The target is a DUF3768 domain-containing protein from the Agrobacterium tumefaciens complex, possibly a single domain of it.

Target sequence: MGCAFKQNISGNAAGRAAAIREKNDAFRKSLSSGRVVLTPGVTNLNADHQRAVISGMKDFDDFSTDNDPYGEHDFGAVTVEDAVFFWKIDYYDLDLQFGSSDPADDDVTCRVLTIMRADEY

Starting minibinder: MKKTKKRKKLFQKFRKEFRELQKSYSNKEAFEIFLKKIDSLSKEEKKAYILFMYIYFIALQFIFNI

Folding the sequences together gives this model.
Amino acid sequence: MGCAFKQNISGNAAGRAAAIREKNDAFRKSLSSGRVVLTPGVTNLNADHQRAVISGMKDFDDFSTDNDPYGEHDFGAVTVEDAVFFWKIDYYDLDLQFGSSDPADDDVTCRVLTIMRADEY
Amino acid sequence: MKKTKKRKKLFQKFRKEFRELQKSYSNKEAFEIFLKKIDSLSKEEKKAYILFMYIYFIALQFIFNI
Repeated sequence: MGCAFKQNISGNAAGRAAAIREKNDAFRKSLSSGRVVLTPGVTNLNADHQRAVISGMKDFDDFSTDNDPYGEHDFGAVTVEDAVFFWKIDYYDLDLQFGSSDPADDDVTCRVLTIMRADEY
Repeated sequence: MKKTKKRKKLFQKFRKEFRELQKSYSNKEAFEIFLKKIDSLSKEEKKAYILFMYIYFIALQFIFNI
């Protein structure tokens, strides 16, 4: 009857990365399990353009060992109308004073998704 | 296109370096330490660094306001 902690908690690095990746994918696609920050390079776009950037991010699946070596799915780039946008997910503690002590644990993690223009500066 | 690819790699590199500082320092302390890197950066590195620092500053404003 010892089902008190989450099943499938693995002590190896691949299992931890997979757990983080699942949470990041869910957040990127739903935008409902964390905080979303749009930079001026995105908010200054018209509404149709902003929707295209967000949709491109939600549909992004071009992860490889070259651009996502730890398998967390926490960073990517999309091109919309010849402009490149980056998106990233960062992990903070609930008080926002430190980085998260365990990004695989929602009880101690505040996720922040940021979307920005690659040449914004 | 190739400049954007290089900027992407450098941006992610700075993200990883910042995450390492977060293991030992608060978010504010890590940011202040990271500000000191600029003197050692090449012209191309400075572009990605400035983007990273600017975006982090924006995130701080939104995070603290919530």

All structures here are computed rather than measured, and each effect on binding is a judgement drawn from the predicted interface.

The mutant Arg15Tyr/Leu51Gln ranks far worse than the starting design, which is kept. In the starting binder, Arg15 on the first helix forms salt bridges with the target's Asp74 and Asp90 and hydrogen bonds to the backbone of Ile89. Leu51, on the third helix, rests against the target's Phe86 and Ala118. Tyrosine cannot supply the positive charge, and glutamine brings a polar group to a nonpolar contact. Either could be costly, but the mutant cannot be placed reliably on the target, so its contacts offer no guidance.

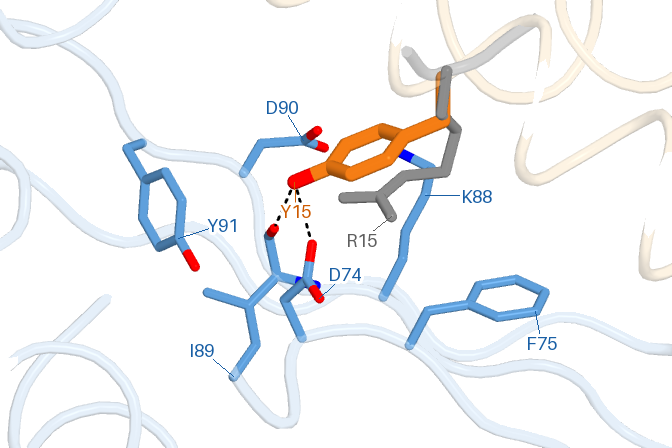
Arg15Tyr beside target residues Asp74, Phe75, Lys88, Ile89 and Asp90, with the old side chain in gray, the new one in orange and the target's residues in blue. Dashes in these pictures mark polar contacts in a single prediction; only those that persist from model to model count as bonds in the text.

Met1His/Ile50Leu is favored by the calculation and becomes the best design so far. Binder position 1 makes no lasting contact with either side chain. On the third helix, Leu50 lies against the target's Tyr121, as isoleucine did, while the binder's Tyr54 gains a contact with that ring and its Phe64 reaches the target's Leu96. The helix may be settling more closely, although neither change is tested alone.

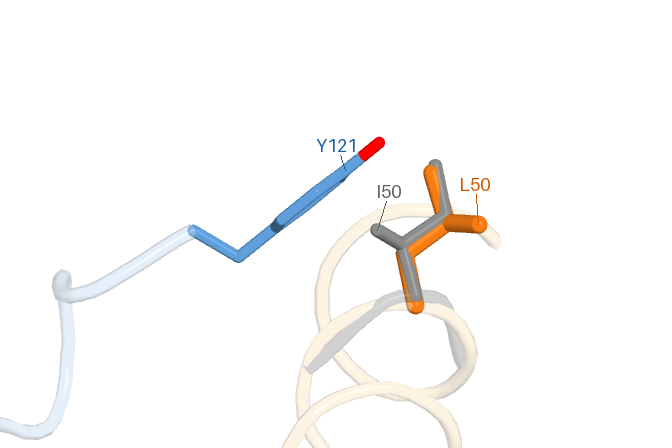
Ile50Leu beside the target's Tyr121.

Leu60Ile/Ile66Gln scores above that design, and both changes are carried forward. Leu60 had no consistent partner, whereas Ile60 meets the target's Tyr92. At the binder's tip, Gln66 only grazes the target's Arg35, where isoleucine no longer held a steady contact. The binder's Tyr56 now also touches Tyr92 and its Ala59 reaches the target's Val37, though Ile58 leaves the target's Thr39. Broader nonpolar packing along the third helix is a plausible source of the pair's gain.

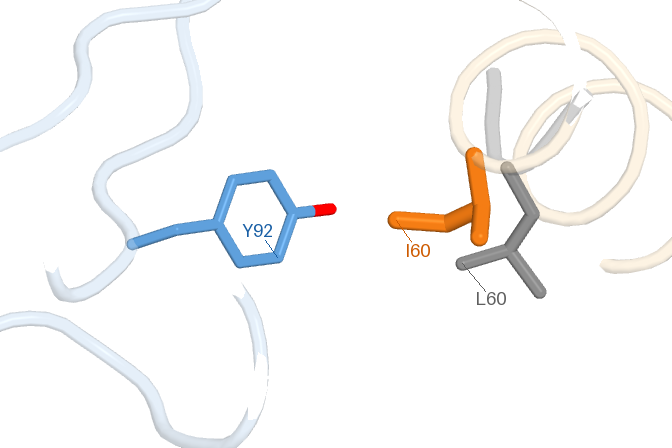
Leu60Ile beside the target's Tyr92.

With Ile58Tyr added, the design is expected to be a stronger binder, and it takes over as the best design so far. Isoleucine at this third-helix position only brushed the target's Pro40. Tyrosine spreads across Val37, Thr39 and Pro40, suggesting that its longer, flat side chain covers a surface that isoleucine could hardly reach. This appears to outweigh a lost contact between the binder's Gln22 and the target's Gly99.

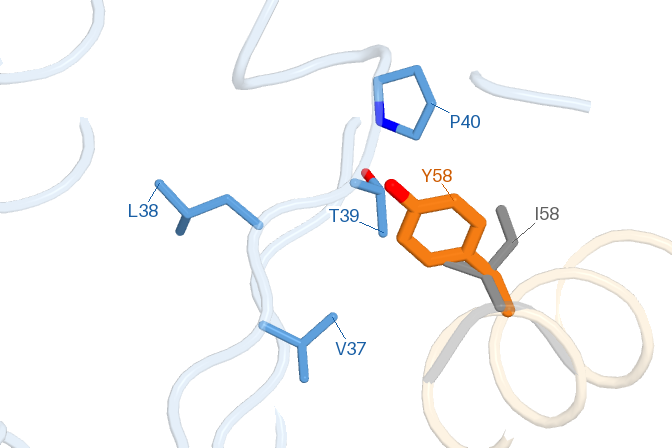
Ile58Tyr with target residues Val37, Leu38, Thr39 and Pro40.

Phe62Val/Phe64Ile ranks about the same as the best design so far and is not adopted. Near the end of the third helix, Val62 keeps the contact that phenylalanine made with the target's Val37, while Ile64 retains only a light touch on its Leu96. Neither aromatic ring seems necessary.

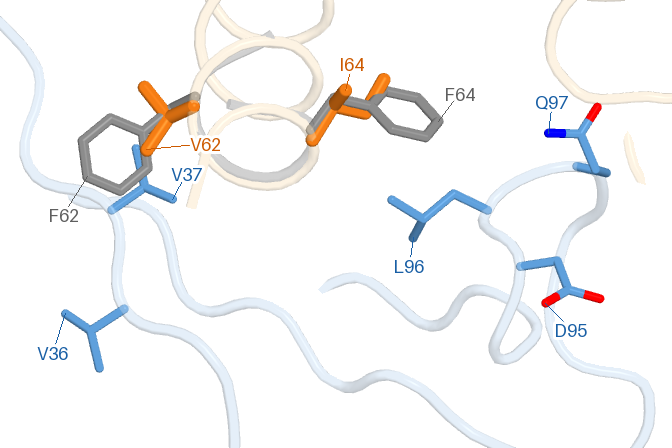
Phe62Val/Phe64Ile near the target's Val37 and Leu96.

Leu50Ile/Tyr54Arg is predicted to be tolerated, with no gain that would carry it forward. Ile50 loses leucine's contact with the target's Tyr121. Arg54 gives up tyrosine's packing against the target's Glu120, but stays on Tyr121 and adds a hydrogen bond to its backbone. The new bond may offset the lost packing, or this part of the interface may simply be forgiving.

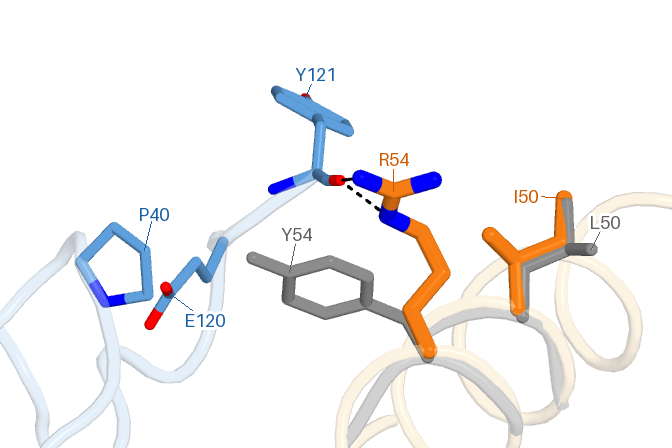
Leu50Ile/Tyr54Arg with target residues Pro40, Glu120 and Tyr121.

Phe64Gly scores level with the best design so far, which stays in place. Removing the binder's side chain abolishes its contact with the target's Leu96, and glycine is also a poor helix former. That neither registers suggests that this position, so near the chain's end, contributes little. A contact seen in a structure need not be an important one.

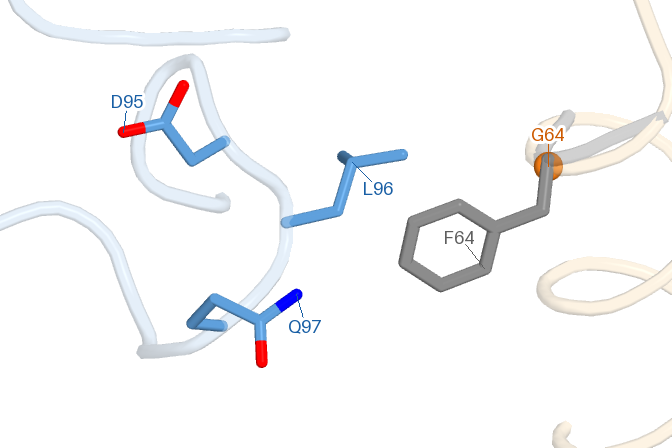
Phe64Gly near target residues Asp95, Leu96 and Gln97.

Asn27Asp is strongly disfavored by the calculation and is dropped. Asn27, at the start of the binder's second helix, nestles against the target's Tyr92, Gln97 and Phe98. It hydrogen bonds to the backbone of Leu96, Phe98 and Gly99, and its own backbone pairs with that of Gln97. Aspartate loses all these bonds and makes only glancing contacts. Although almost identical in shape, it has no side-chain hydrogen to donate and would turn a negative charge toward the loop's carbonyl oxygens, which probably explains the loss.

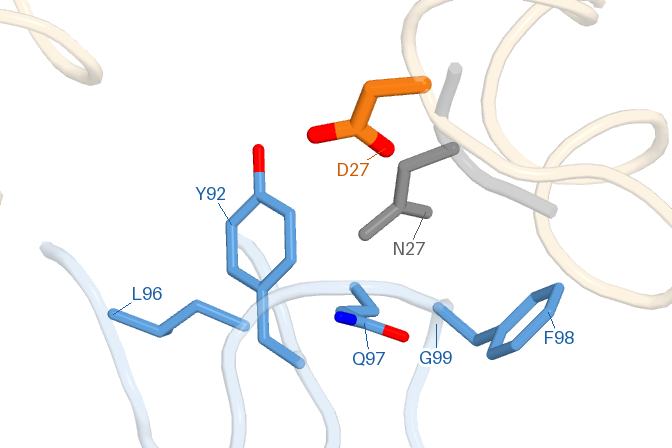
Asn27Asp with the target's Tyr92 and the loop from Leu96 to Gly99.

Lys8Ile ranks worse, so lysine stays. Both side chains at this first-helix position lie on the target's Phe75 and Phe86, but in the mutant the binder's Arg15 loses its own contact with Phe75. An aromatic patch might seem to invite isoleucine, yet its rigid, branched shape may fit less well than a flexible chain. The contacts alone do not settle the cause.

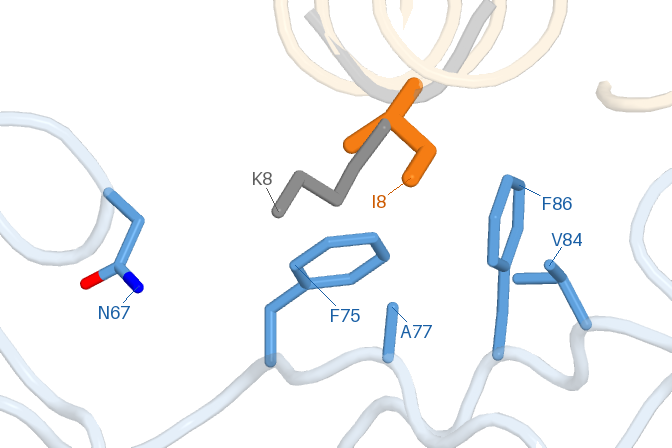
Lys8Ile beside target residues Phe75, Ala77, Val84 and Phe86.

Leu50Lys/Phe64Ser is predicted to be neutral and is not kept. Lys50 still rests on the target's Tyr121, presumably through the hydrocarbon part of its side chain, while Ser64 hardly reaches the target's Leu96. The binder's Ile63 gains a backbone hydrogen bond to the target's Arg35 but leaves Val37, and the binder's Leu51 slips off Tyr121. Both changed positions appear to accept polar residues.

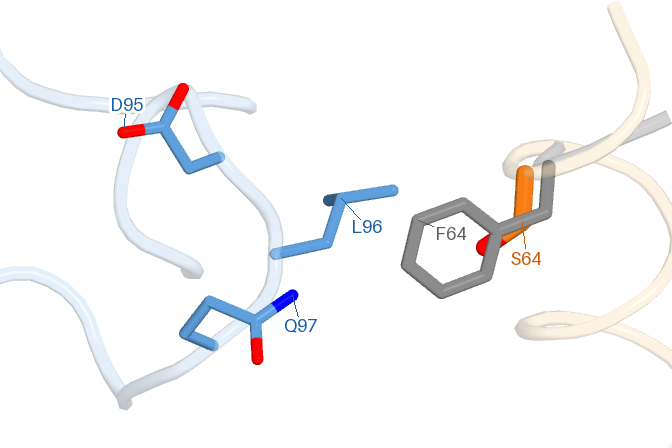
Phe64Ser near target residues Asp95, Leu96 and Gln97.

Tyr56His/Ile63Met is expected to be a weaker binder than the best design so far and is set aside. The smaller His56 barely reaches the target's Tyr92, against which tyrosine packed. Met63 keeps isoleucine's contacts with the target's Arg35, Leu96 and Val112 but misses Val37. Both changes thin the packing of the third helix, and either or both could account for the decline.

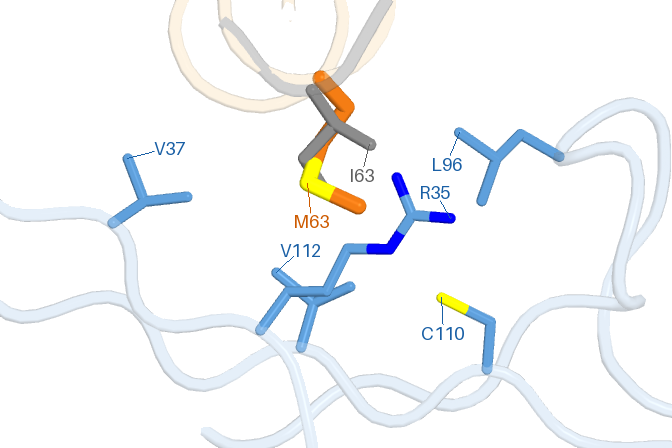
Ile63Met among target residues Arg35, Val37, Leu96 and Val112.

Gln12Phe scores far below the best design so far and is discarded. On the first helix, Gln12 hydrogen bonds to the backbone of the target's Asn67 while lying against Pro69 and Phe75. Phenylalanine keeps the packing but cannot make the bond. The binder's Arg15 also loses contact with Phe75, and its Lys16 with Pro69. The amide seems to help position this stretch of helix in a way that a bulky ring cannot.

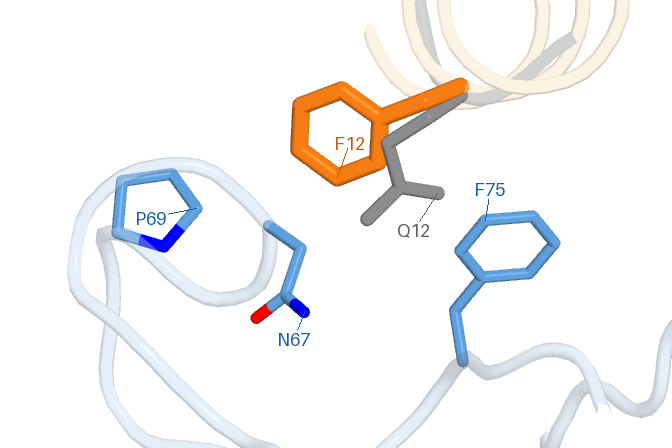
Gln12Phe with target residues Asn67, Pro69 and Phe75.

Lys8Glu/Phe64Trp ranks alongside the best design so far without replacing it. Glu8 keeps the contacts with the target's Phe75 and Phe86 and adds Ala77, while Trp64 sits on the target's Leu96 much as phenylalanine did. Unless the two changes cancel, position 8 does not need a positive charge. Glutamate and lysine both leave the helix as unbranched chains, which may be what isoleucine lacked.

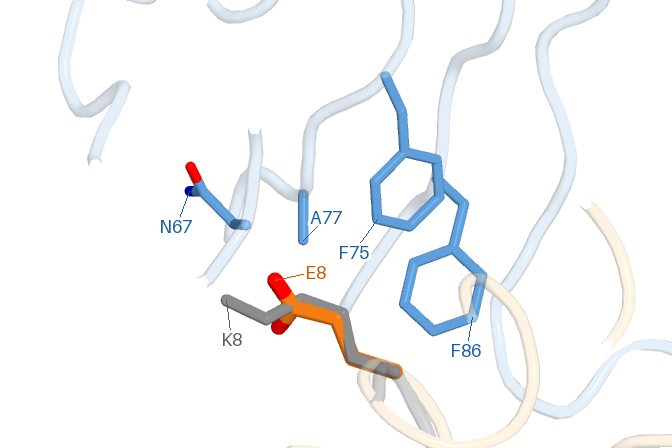
Lys8Glu beside target residues Phe75, Ala77 and Phe86.

Gln12Glu/Tyr56Ala is predicted to be very damaging and is not carried forward. Glu12 still touches the target's Phe75 but loses Pro69 and the hydrogen bond to Asn67, while Ala56 is too short to reach the target's Tyr92. A few contacts gained elsewhere do not make up for this. Like phenylalanine, glutamate cannot donate a side-chain hydrogen bond, so the result fits a need for the amide at position 12, though removing Tyr56 may contribute too.

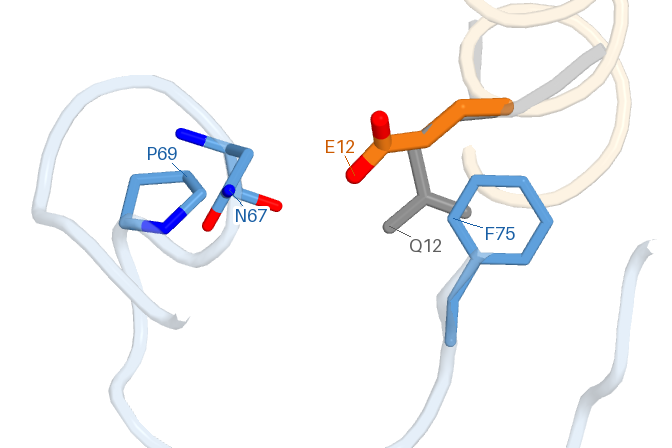
Gln12Glu with target residues Asn67, Pro69 and Phe75.

Leu50Met makes no appreciable difference to the ranking, and leucine is retained. Methionine takes over the contact with the target's Tyr121. Together with the lysine and isoleucine mutants, this suggests that binder position 50 has no strict requirement for shape.

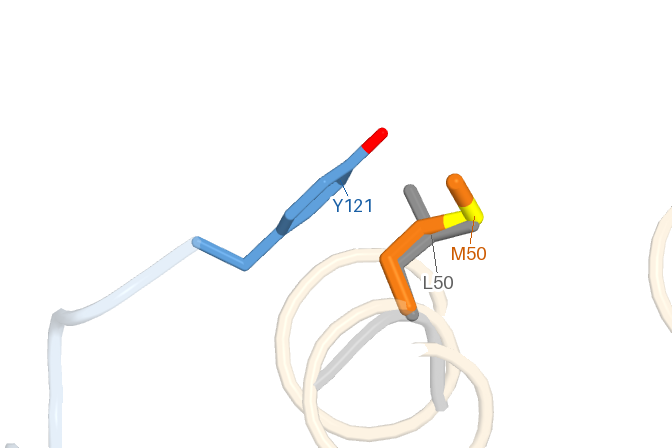
Leu50Met beside the target's Tyr121.

Gln22His/Asn27His ranks far below the best design so far, which is kept. Gln22, on the first helix, only skimmed the target, whereas His22 packs against its Tyr92, Phe98 and Gly99 and forms a backbone hydrogen bond with Gly99. His27, however, keeps only the bond to Leu96 from asparagine's network. The binder's Arg15 and Lys16 also lose packing contacts. The changes cannot be separated, but as with aspartate, a broken network at position 27 is a likely cause that new contacts nearby fail to repair.

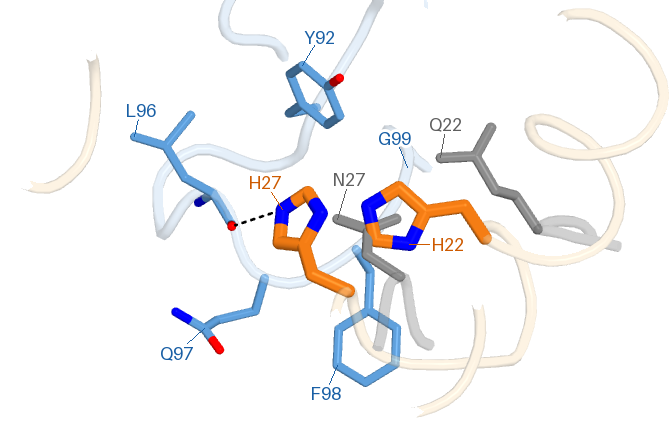
Gln22His/Asn27His with the target's Tyr92 and the loop from Leu96 to Gly99.

Ser26Thr/Phe62Tyr is predicted to be tolerated but brings no advantage, and is left out. Thr26, in the loop before the binder's second helix, touches the target's Phe98 as serine did, and Tyr62 stays on the target's Val37. The added methyl and hydroxyl groups appear to find no new partners.

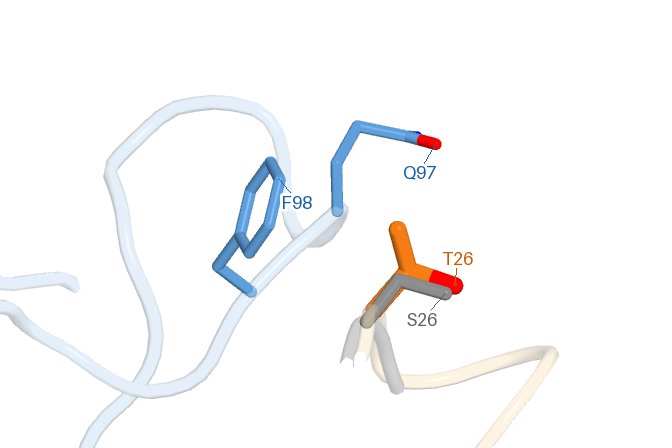
Ser26Thr beside the target's Gln97 and Phe98.

The best design overall is Met1His/Ile50Leu/Ile58Tyr/Leu60Ile/Ile66Gln, which ranks far better than the starting design and has a confidently predicted interface.

Final sequence: HKKTKKRKKLFQKFRKEFRELQKSYSNKEAFEIFLKKIDSLSKEEKKAYLLFMYIYFYAIQFIFNQ

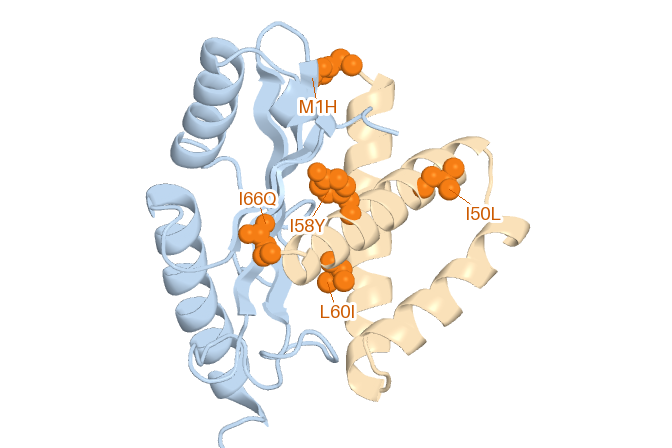
The final complex, with the target in pale blue, the binder in pale orange and the side chains that differ from the start as orange spheres.

Against this target, the predictions favor precise polar contacts combined with a broad nonpolar face. The clearest preferences are for amides that bond to the target's backbone: the binder's Asn27 at the loop from Leu96 to Gly99, and its Gln12 at Asn67. They also support keeping the binder's Arg15 between the target's Asp74 and Asp90, and its Leu51 on Phe86 and Ala118, although these two were only changed together.

On the binder's third helix, the calculation favors a large aromatic residue at position 58 to cover the target's Val37, Thr39 and Pro40. Tyr56 and Ile60 against the target's Tyr92, and Ile63 between its Val37 and Leu96, belong to the preferred pattern, with evidence only from paired changes. Binder positions 50, 62 and especially 64 accept varied side chains, and position 8 appears to suit a flexible chain of either charge. What the predictions advise against is isoleucine at position 8, thinner packing at 56 and 63 together, and above all acidic or aromatic replacements for the amides at 12 and 27.